The starting design was a nanobody that sat against helices and neighbouring loops of its target, an Asp23/Gls24 family envelope stress response protein from Pseudonocardiaceae. All structures here were computed, and every verdict on binding is a prediction from a modelled interface, not a measurement.

Target sequence: MEPAEHVEPAERVEAALLAHPSVARLHGGFASYLPGRRVDGVRLTDRTAVSVVLRAGRPIPEVVEELRAAVREVAGPAPVDITVADLEDL

Starting nanobody: QVQLVETGGGLVQPGGSLRLSCTASRYTSSNYAMNWVRQAPGKGLEWLSGIYPKGKVTYYVDSVKGRFTISRDNAKNTLYLQMNSLQPDDTAVYFCARRDPGYTSIIRDYWGQGTQVTVSS

In silico complex, binder last:
Amino acid sequence: MEPAEHVEPAERVEAALLAHPSVARLHGGFASYLPGRRVDGVRLTDRTAVSVVLRAGRPIPEVVEELRAAVREVAGPAPVDITVADLEDL
Amino acid sequence: QVQLVETGGGLVQPGGSLRLSCTASRYTSSNYAMNWVRQAPGKGLEWLSGIYPKGKVTYYVDSVKGRFTISRDNAKNTLYLQMNSLQPDDTAVYFCARRDPGYTSIIRDYWGQGTQVTVSS
Repeated sequence: MEPAEHVEPAERVEAALLAHPSVARLHGGFASYLPGRRVDGVRLTDRTAVSVVLRAGRPIPEVVEELRAAVREVAGPAPVDITVADLEDL
Repeated sequence: QVQLVETGGGLVQPGGSLRLSCTASRYTSSNYAMNWVRQAPGKGLEWLSGIYPKGKVTYYVDSVKGRFTISRDNAKNTLYLQMNSLQPDDTAVYFCARRDPGYTSIIRDYWGQGTQVTVSS
């Protein structure tokens, strides 16, 4: 059986961010709390706030715009605030 | 777990085109981002392009922008890479990959076996 579906909005955002190869991980400065789990680095209000650690290598502005588009695809048109909390070397 | 199978590789002359396909089985991949990755002889993995579930959001590395186009057909559980203007340094094994979030931010990647693309006179 495949892992659970991405049913909660915060889980869809998490999956979209982690699917990008420039994203090393989500950063735990804030979180969304769901039944039975926590999604670090995602906060959903009338805005979508995310915090990520990126891998070095690509221009940060290009990666950020790709991530913004990905989040909007899975979570809708709300404004997206992206924090790059750190960079990791390759 | 999902099974991914790449097809469409082969030998092509410089300037030619190929279309790669990746069919997922056992499970639908329509809710997941999908990627094309290649490995040239003696080199590491290069993540070339990705496409998000609805098919509207894509990315490409600079070396393939304008020449390669990623697309997906969710009804067929299939991912595509149209490769145009191929050059010898595009020679590589091409893999499709589904990158899933794991438990507590551990990333899990699912890969196919790859398909060989050779660009040579």

Numbering runs sequentially along each chain, and residues are the nanobody's unless assigned to the target. CDR2 lay across target Ala16, Ala69, Ala70 and Glu73, while Trp47 and Tyr59 met target Pro21. CDR1 touched the target's N-terminal loop, and CDR3 reached target Ala15, Leu18 and Ala19. Each mutant was built from and compared with the best design so far, called the reference.

The first mutant combined Y27N and P101S. Tyr27 in CDR1 had rested against target Glu2, and Pro101 in CDR3 against target Ala15. Predicted binding was weaker, and the mutant could not be placed reliably. Smaller polar side chains may have given up useful packing, but neither substitution could be singled out.

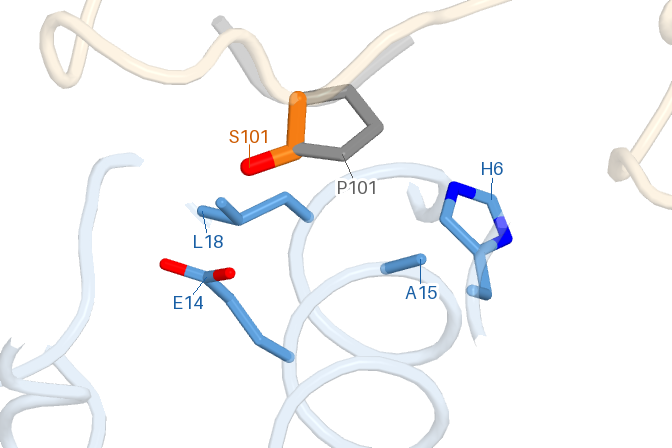
P101S laid onto the reference pose, with the old side chain gray, the new one orange, and target His6, Glu14, Ala15 and Leu18 blue. In every panel, a dashed line is a polar contact in that particular model; only those that persist from model to model count as bonds in the text.

Y52L came with R98S. Tyr52 in CDR2 had touched target Ala16 and Ala70 and hydrogen-bonded to the former's backbone, while Arg98 formed a salt bridge with target Glu2. The pair was predicted to bind much worse, and no dependable pose emerged. Leucine cannot supply that hydrogen bond, nor serine that charge, so either loss may have mattered.

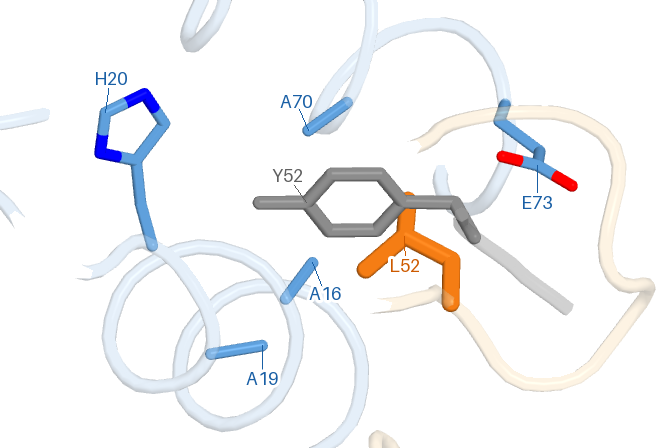
Y52L beside target Ala16, Ala19, His20, Ala70 and Glu73.

Y32F removed the hydroxyl from a CDR1 ring that leaned on target His6. Predicted binding was about the same, and the reference stayed. Phe32 held no steady contact, and Tyr27 and Arg98 let go of target Glu2, suggesting that these loop contacts contributed little here.

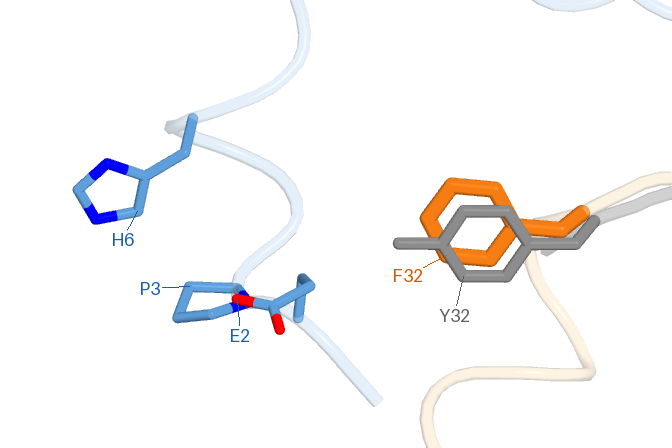
Y32F with target Glu2, Pro3 and His6.

I107V shortened a CDR3 residue that grazed target Leu18 and Ala24. The predicted effect was neutral, so isoleucine remained. Val107 settled against target Leu18 and Tyr32 hydrogen-bonded to the backbone of target Ala4, perhaps offsetting the loss of Arg98's salt bridge.

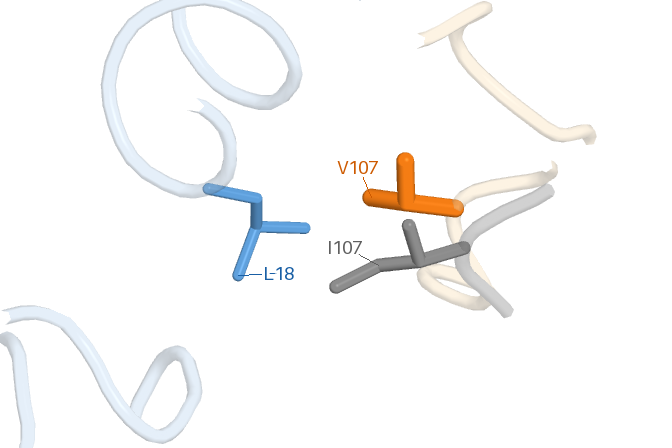
I107V near target Leu18, with the reference laid onto the new pose.

P101A replaced the proline lying against target Ala15. This mutant was predicted to bind better and became the reference. Ala101 packed against target Leu18, although Arg99 lost its contact there and Val57 lost a backbone hydrogen bond to target Glu73. Removing proline's ring may have let the loop settle differently. Serine would also have freed the backbone, but it is more polar and was tested only alongside Y27N.

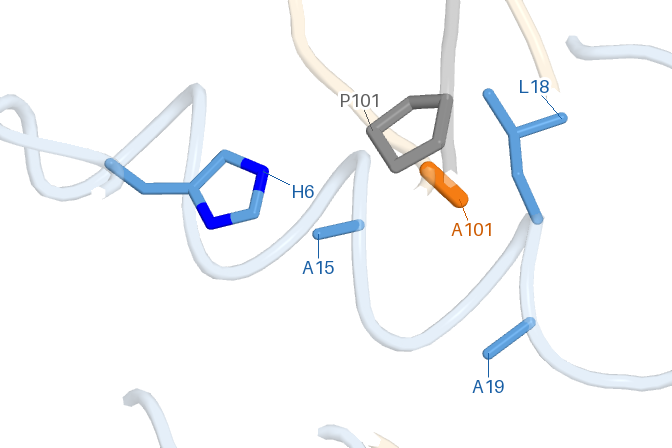
P101A among target His6, Ala15, Leu18 and Ala19.

I106E put a negative charge at a CDR3 position with no lasting target contact. The predicted effect was negative. Glu106 found no steady partner either, so the contacts did not explain the result.

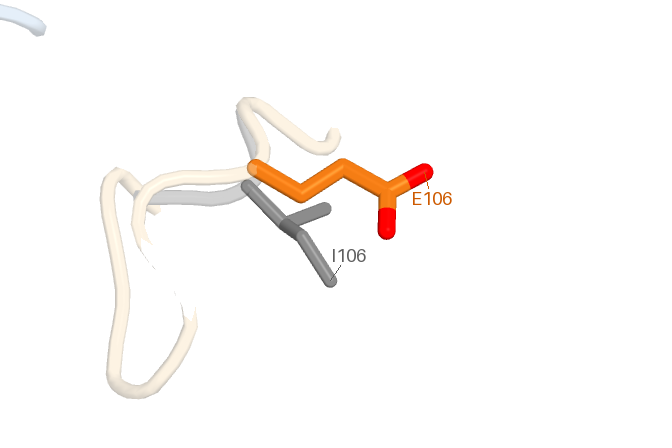
I106E, with no target residue near enough to draw.

S29F and Y103Q came together. Ser29 in CDR1 had no regular contact, and Tyr103 in CDR3 only brushed target His6 and Arg37. Predicted binding was much stronger, and both substitutions entered the reference. The Gln103 backbone hydrogen-bonded to target Arg37, while Phe29 made no steady contact. Elsewhere, Arg26 gained a backbone hydrogen bond with target Glu2, Tyr32 met target His6, and Pro53 met target Val74. The interface may have seated better overall, though neither substitution could take sole credit.

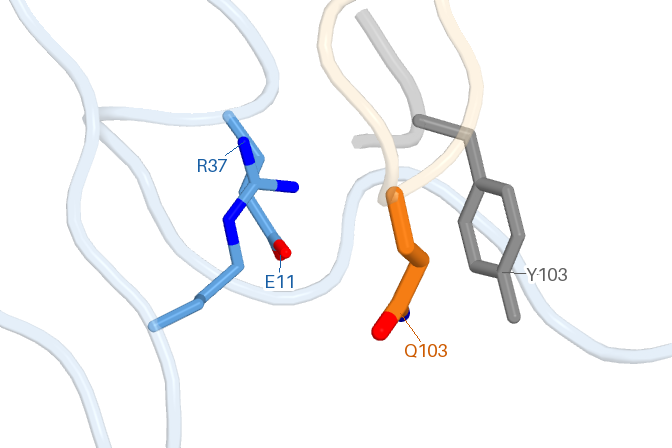
Y103Q with target Glu11 and Arg37.

K54Y changed a CDR2 lysine that lay along target Glu73, hydrogen-bonding to it through both backbone and side chain. The substitution was predicted to destabilize the complex. Tyr54 kept the packing and its own backbone bond, but the bond to the target's backbone disappeared, as did Lys56's bond to that glutamate. A rigid ring probably suited this network less well than flexible lysine.

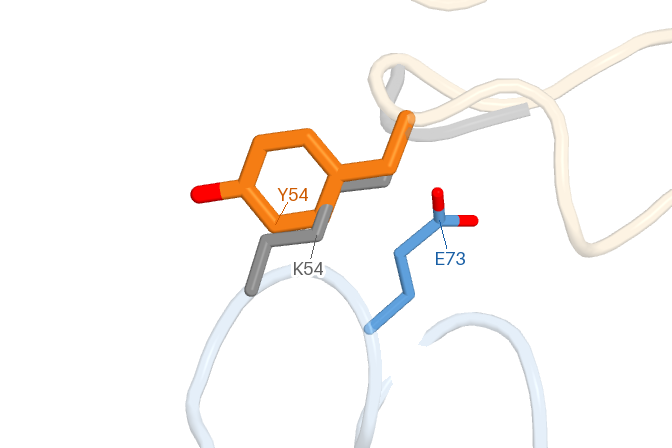
K54Y next to target Glu73.

A33Y and G55R enlarged two small residues, Ala33 at the edge of target Ala19 and Gly55 just within reach of target Glu73. Predicted binding was far weaker, with no trustworthy placement. Crowding at either site was plausible, as was losing glycine's flexibility in CDR2.

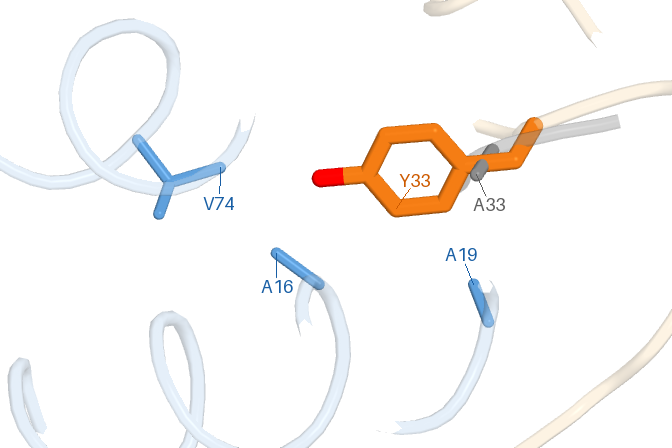
A33Y with target Ala16, Ala19 and Val74.

K54S put a short polar residue in place of the lysine on target Glu73. The predicted effect was strongly negative, and the pose was uncertain. Together with K54Y, this suggested that position 54 needed length for packing, which tyrosine partly supplied, and also benefited from lysine's charged, hydrogen-bonding tip.

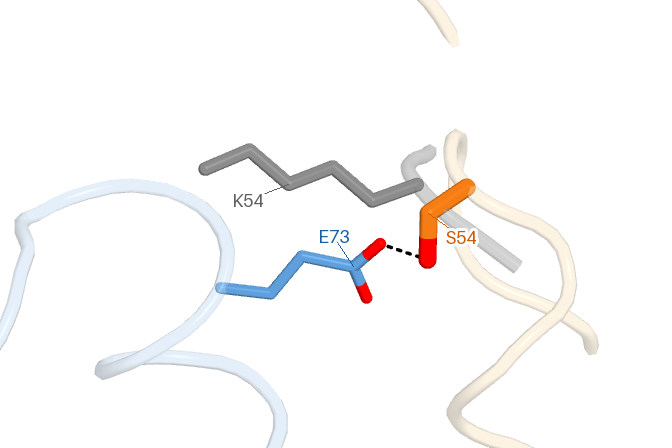
K54S next to target Glu73.

R26K exchanged positive residues in CDR1, where Arg26 bonded backbone to backbone with target Glu2. Predicted binding was essentially unchanged, and arginine stayed. Lys26 kept the bond, as might be expected of a main-chain interaction, though Pro53 lost touch with target Val74.

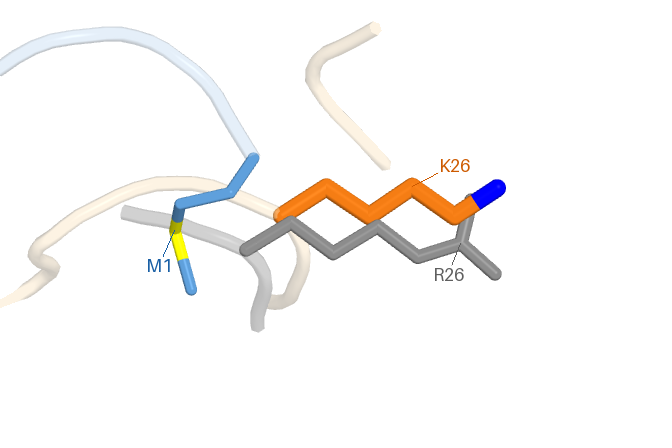
R26K near target Met1.

N35L replaced an asparagine that lightly touched target Ala19. The mutant was predicted to bind far worse and had no reliable pose. So faint a contact hardly explained this; the polar amide may instead have supported the nanobody's own loops.

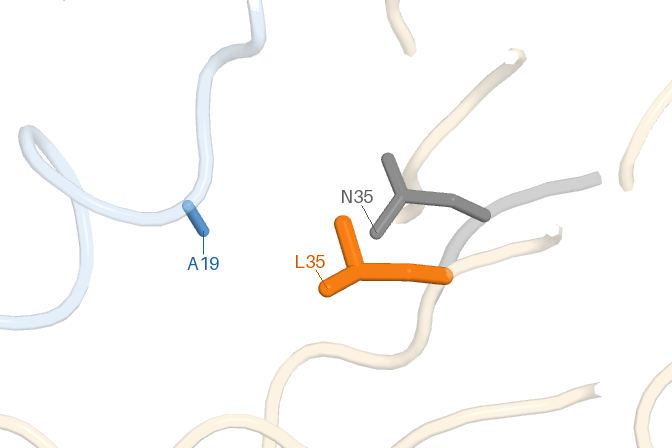
N35L near target Ala19.

P53N was paired with Q103E. Pro53 had packed against target Val74, and the Gln103 backbone had bonded to target Arg37. Predicted binding was weaker. Glu103 kept that bond, while Asn53 traded the packing for a backbone bond to target Glu73. Lys54 lost its bond to the target's backbone, and Val57 left target Ala70. A disturbed CDR2 was a possible cause, but the new charge at 103 could not be excluded.

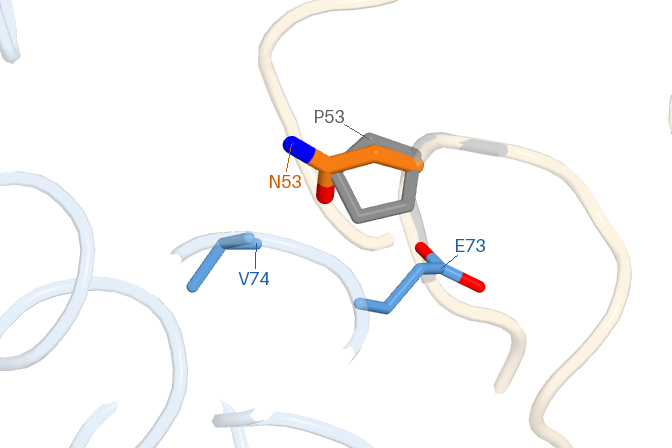
P53N with target Glu73 and Val74.

S105Y placed a large ring where a CDR3 serine hydrogen-bonded to target Glu14 and Arg37. It was predicted to destabilize the complex greatly. Tyr105 had no steady contact, Gln103 lost its bond to target Arg37, and Arg99 came off target Leu18. Tyrosine probably could not fit its hydroxyl where serine's had been.

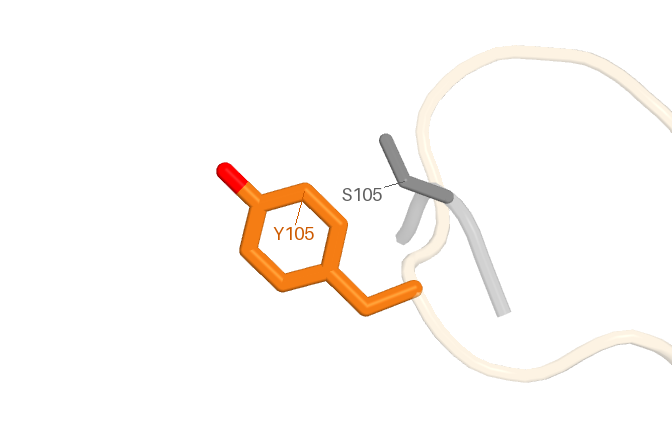
S105Y, with the reference laid onto the new pose and no target residue close enough to show.

I106E was tried again, now alongside Phe29 and Gln103, with Ile106 still lacking a steady target contact. The predicted effect was positive, and this mutant became the reference. Glu106 had no steady partner, but Ala101 gained a backbone hydrogen bond to target His6 and packing against target Glu14. Given its earlier result, the substitution seemed to act indirectly and to depend on the surrounding loops.

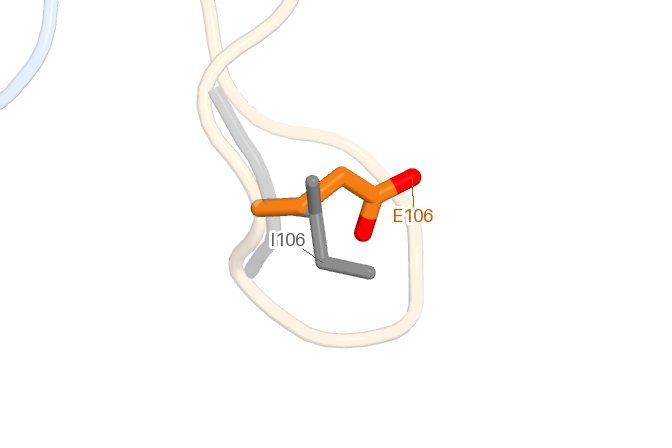
I106E, with no target residue within drawing range.

R108L removed a CDR3 charge that had no persistent partner on the target. Predicted binding was much weaker, and the nanobody could not be positioned with confidence. Target contacts offered no explanation, though arginine may have helped shape the loop.

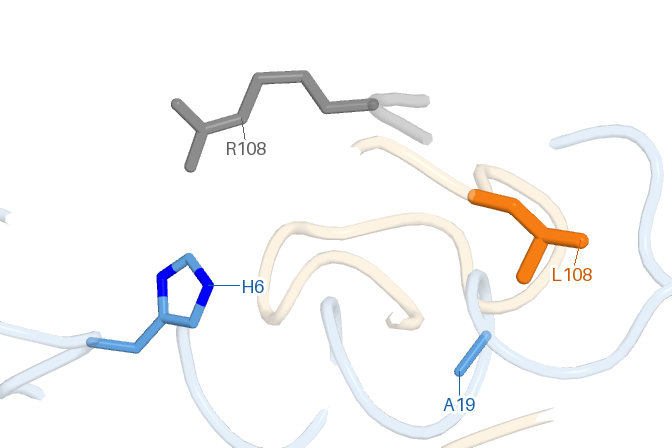
R108L laid onto the reference pose, with target His6 and Ala19.

R26G came with V57N. Arg26 had its backbone bond to target Glu2, while Val57 in CDR2 nestled against target Ala69, Ala70 and Glu73, bonding to the last through its backbone. The mutant was predicted to bind worse. Gly26 kept its bond. Asn57 added hydrogen bonds to target Ala69 and Glu73, and Gly55 also bonded to that glutamate, but Asn57 did not pack on target Ala70. Lost nonpolar contact or a looser CDR1 may have outweighed the gains.

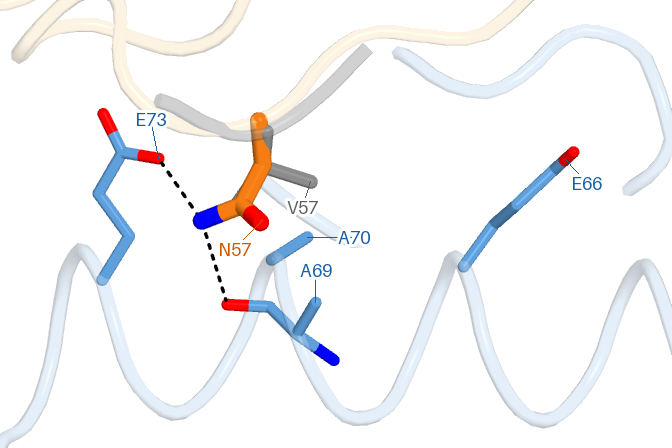
V57N among target Glu66, Ala69, Ala70 and Glu73.

V57H changed only that valine on target Ala69, Ala70 and Glu73. Predicted binding was far weaker. His57 and Gly55 gained hydrogen bonds to target Glu73, and Tyr52 packed against it, but His57 missed target Ala70 and Ala101 lost its bond to target His6. As with asparagine, extra polar contacts apparently could not replace valine's compact fit.

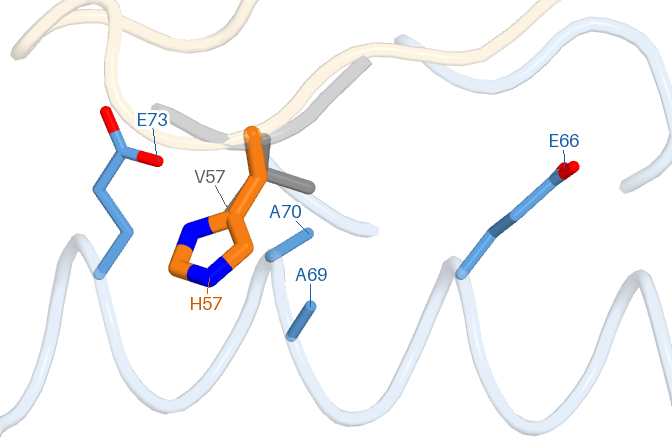
V57H among target Glu66, Ala69, Ala70 and Glu73.

The best design overall carried S29F, P101A, Y103Q and I106E, and was predicted to bind much better than the start.

Its sequence: QVQLVETGGGLVQPGGSLRLSCTASRYTFSNYAMNWVRQAPGKGLEWLSGIYPKGKVTYYVDSVKGRFTISRDNAKNTLYLQMNSLQPDDTAVYFCARRDAGQTSEIRDYWGQGTQVTVSS

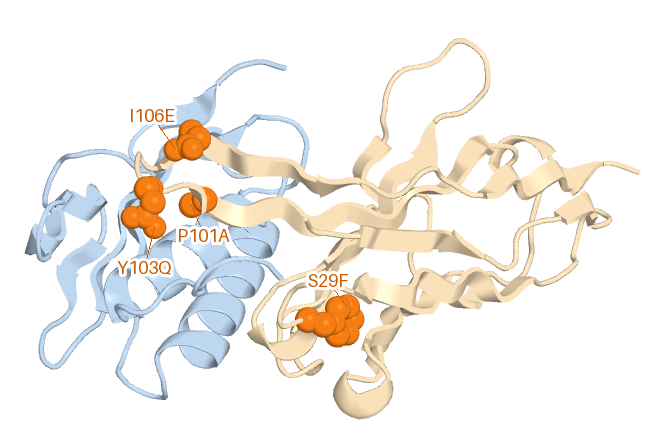
The final complex, with the target pale blue, the nanobody pale orange and the side chains that differ from the start as orange spheres.

For this target, the predictions favored a CDR2 fitted closely to the alanine-rich helical surface, with Tyr52 for packing and a hydrogen bond, a compact nonpolar Val57, and a long, flexible Lys54 within the backbone network around target Glu73. In CDR3, they favored alanine over proline at 101 and a small polar Ser105 between target Glu14 and Arg37. Gln103 and Phe29 were favored as a pair, and Glu106 only once they were present.

The predictions argued against bulk at 105, a short side chain at 54, and trading nonpolar fit for extra hydrogen bonds at 57. They also disfavored leucine in place of Asn35 or Arg108, so having little contact with the target did not make a position safe to change.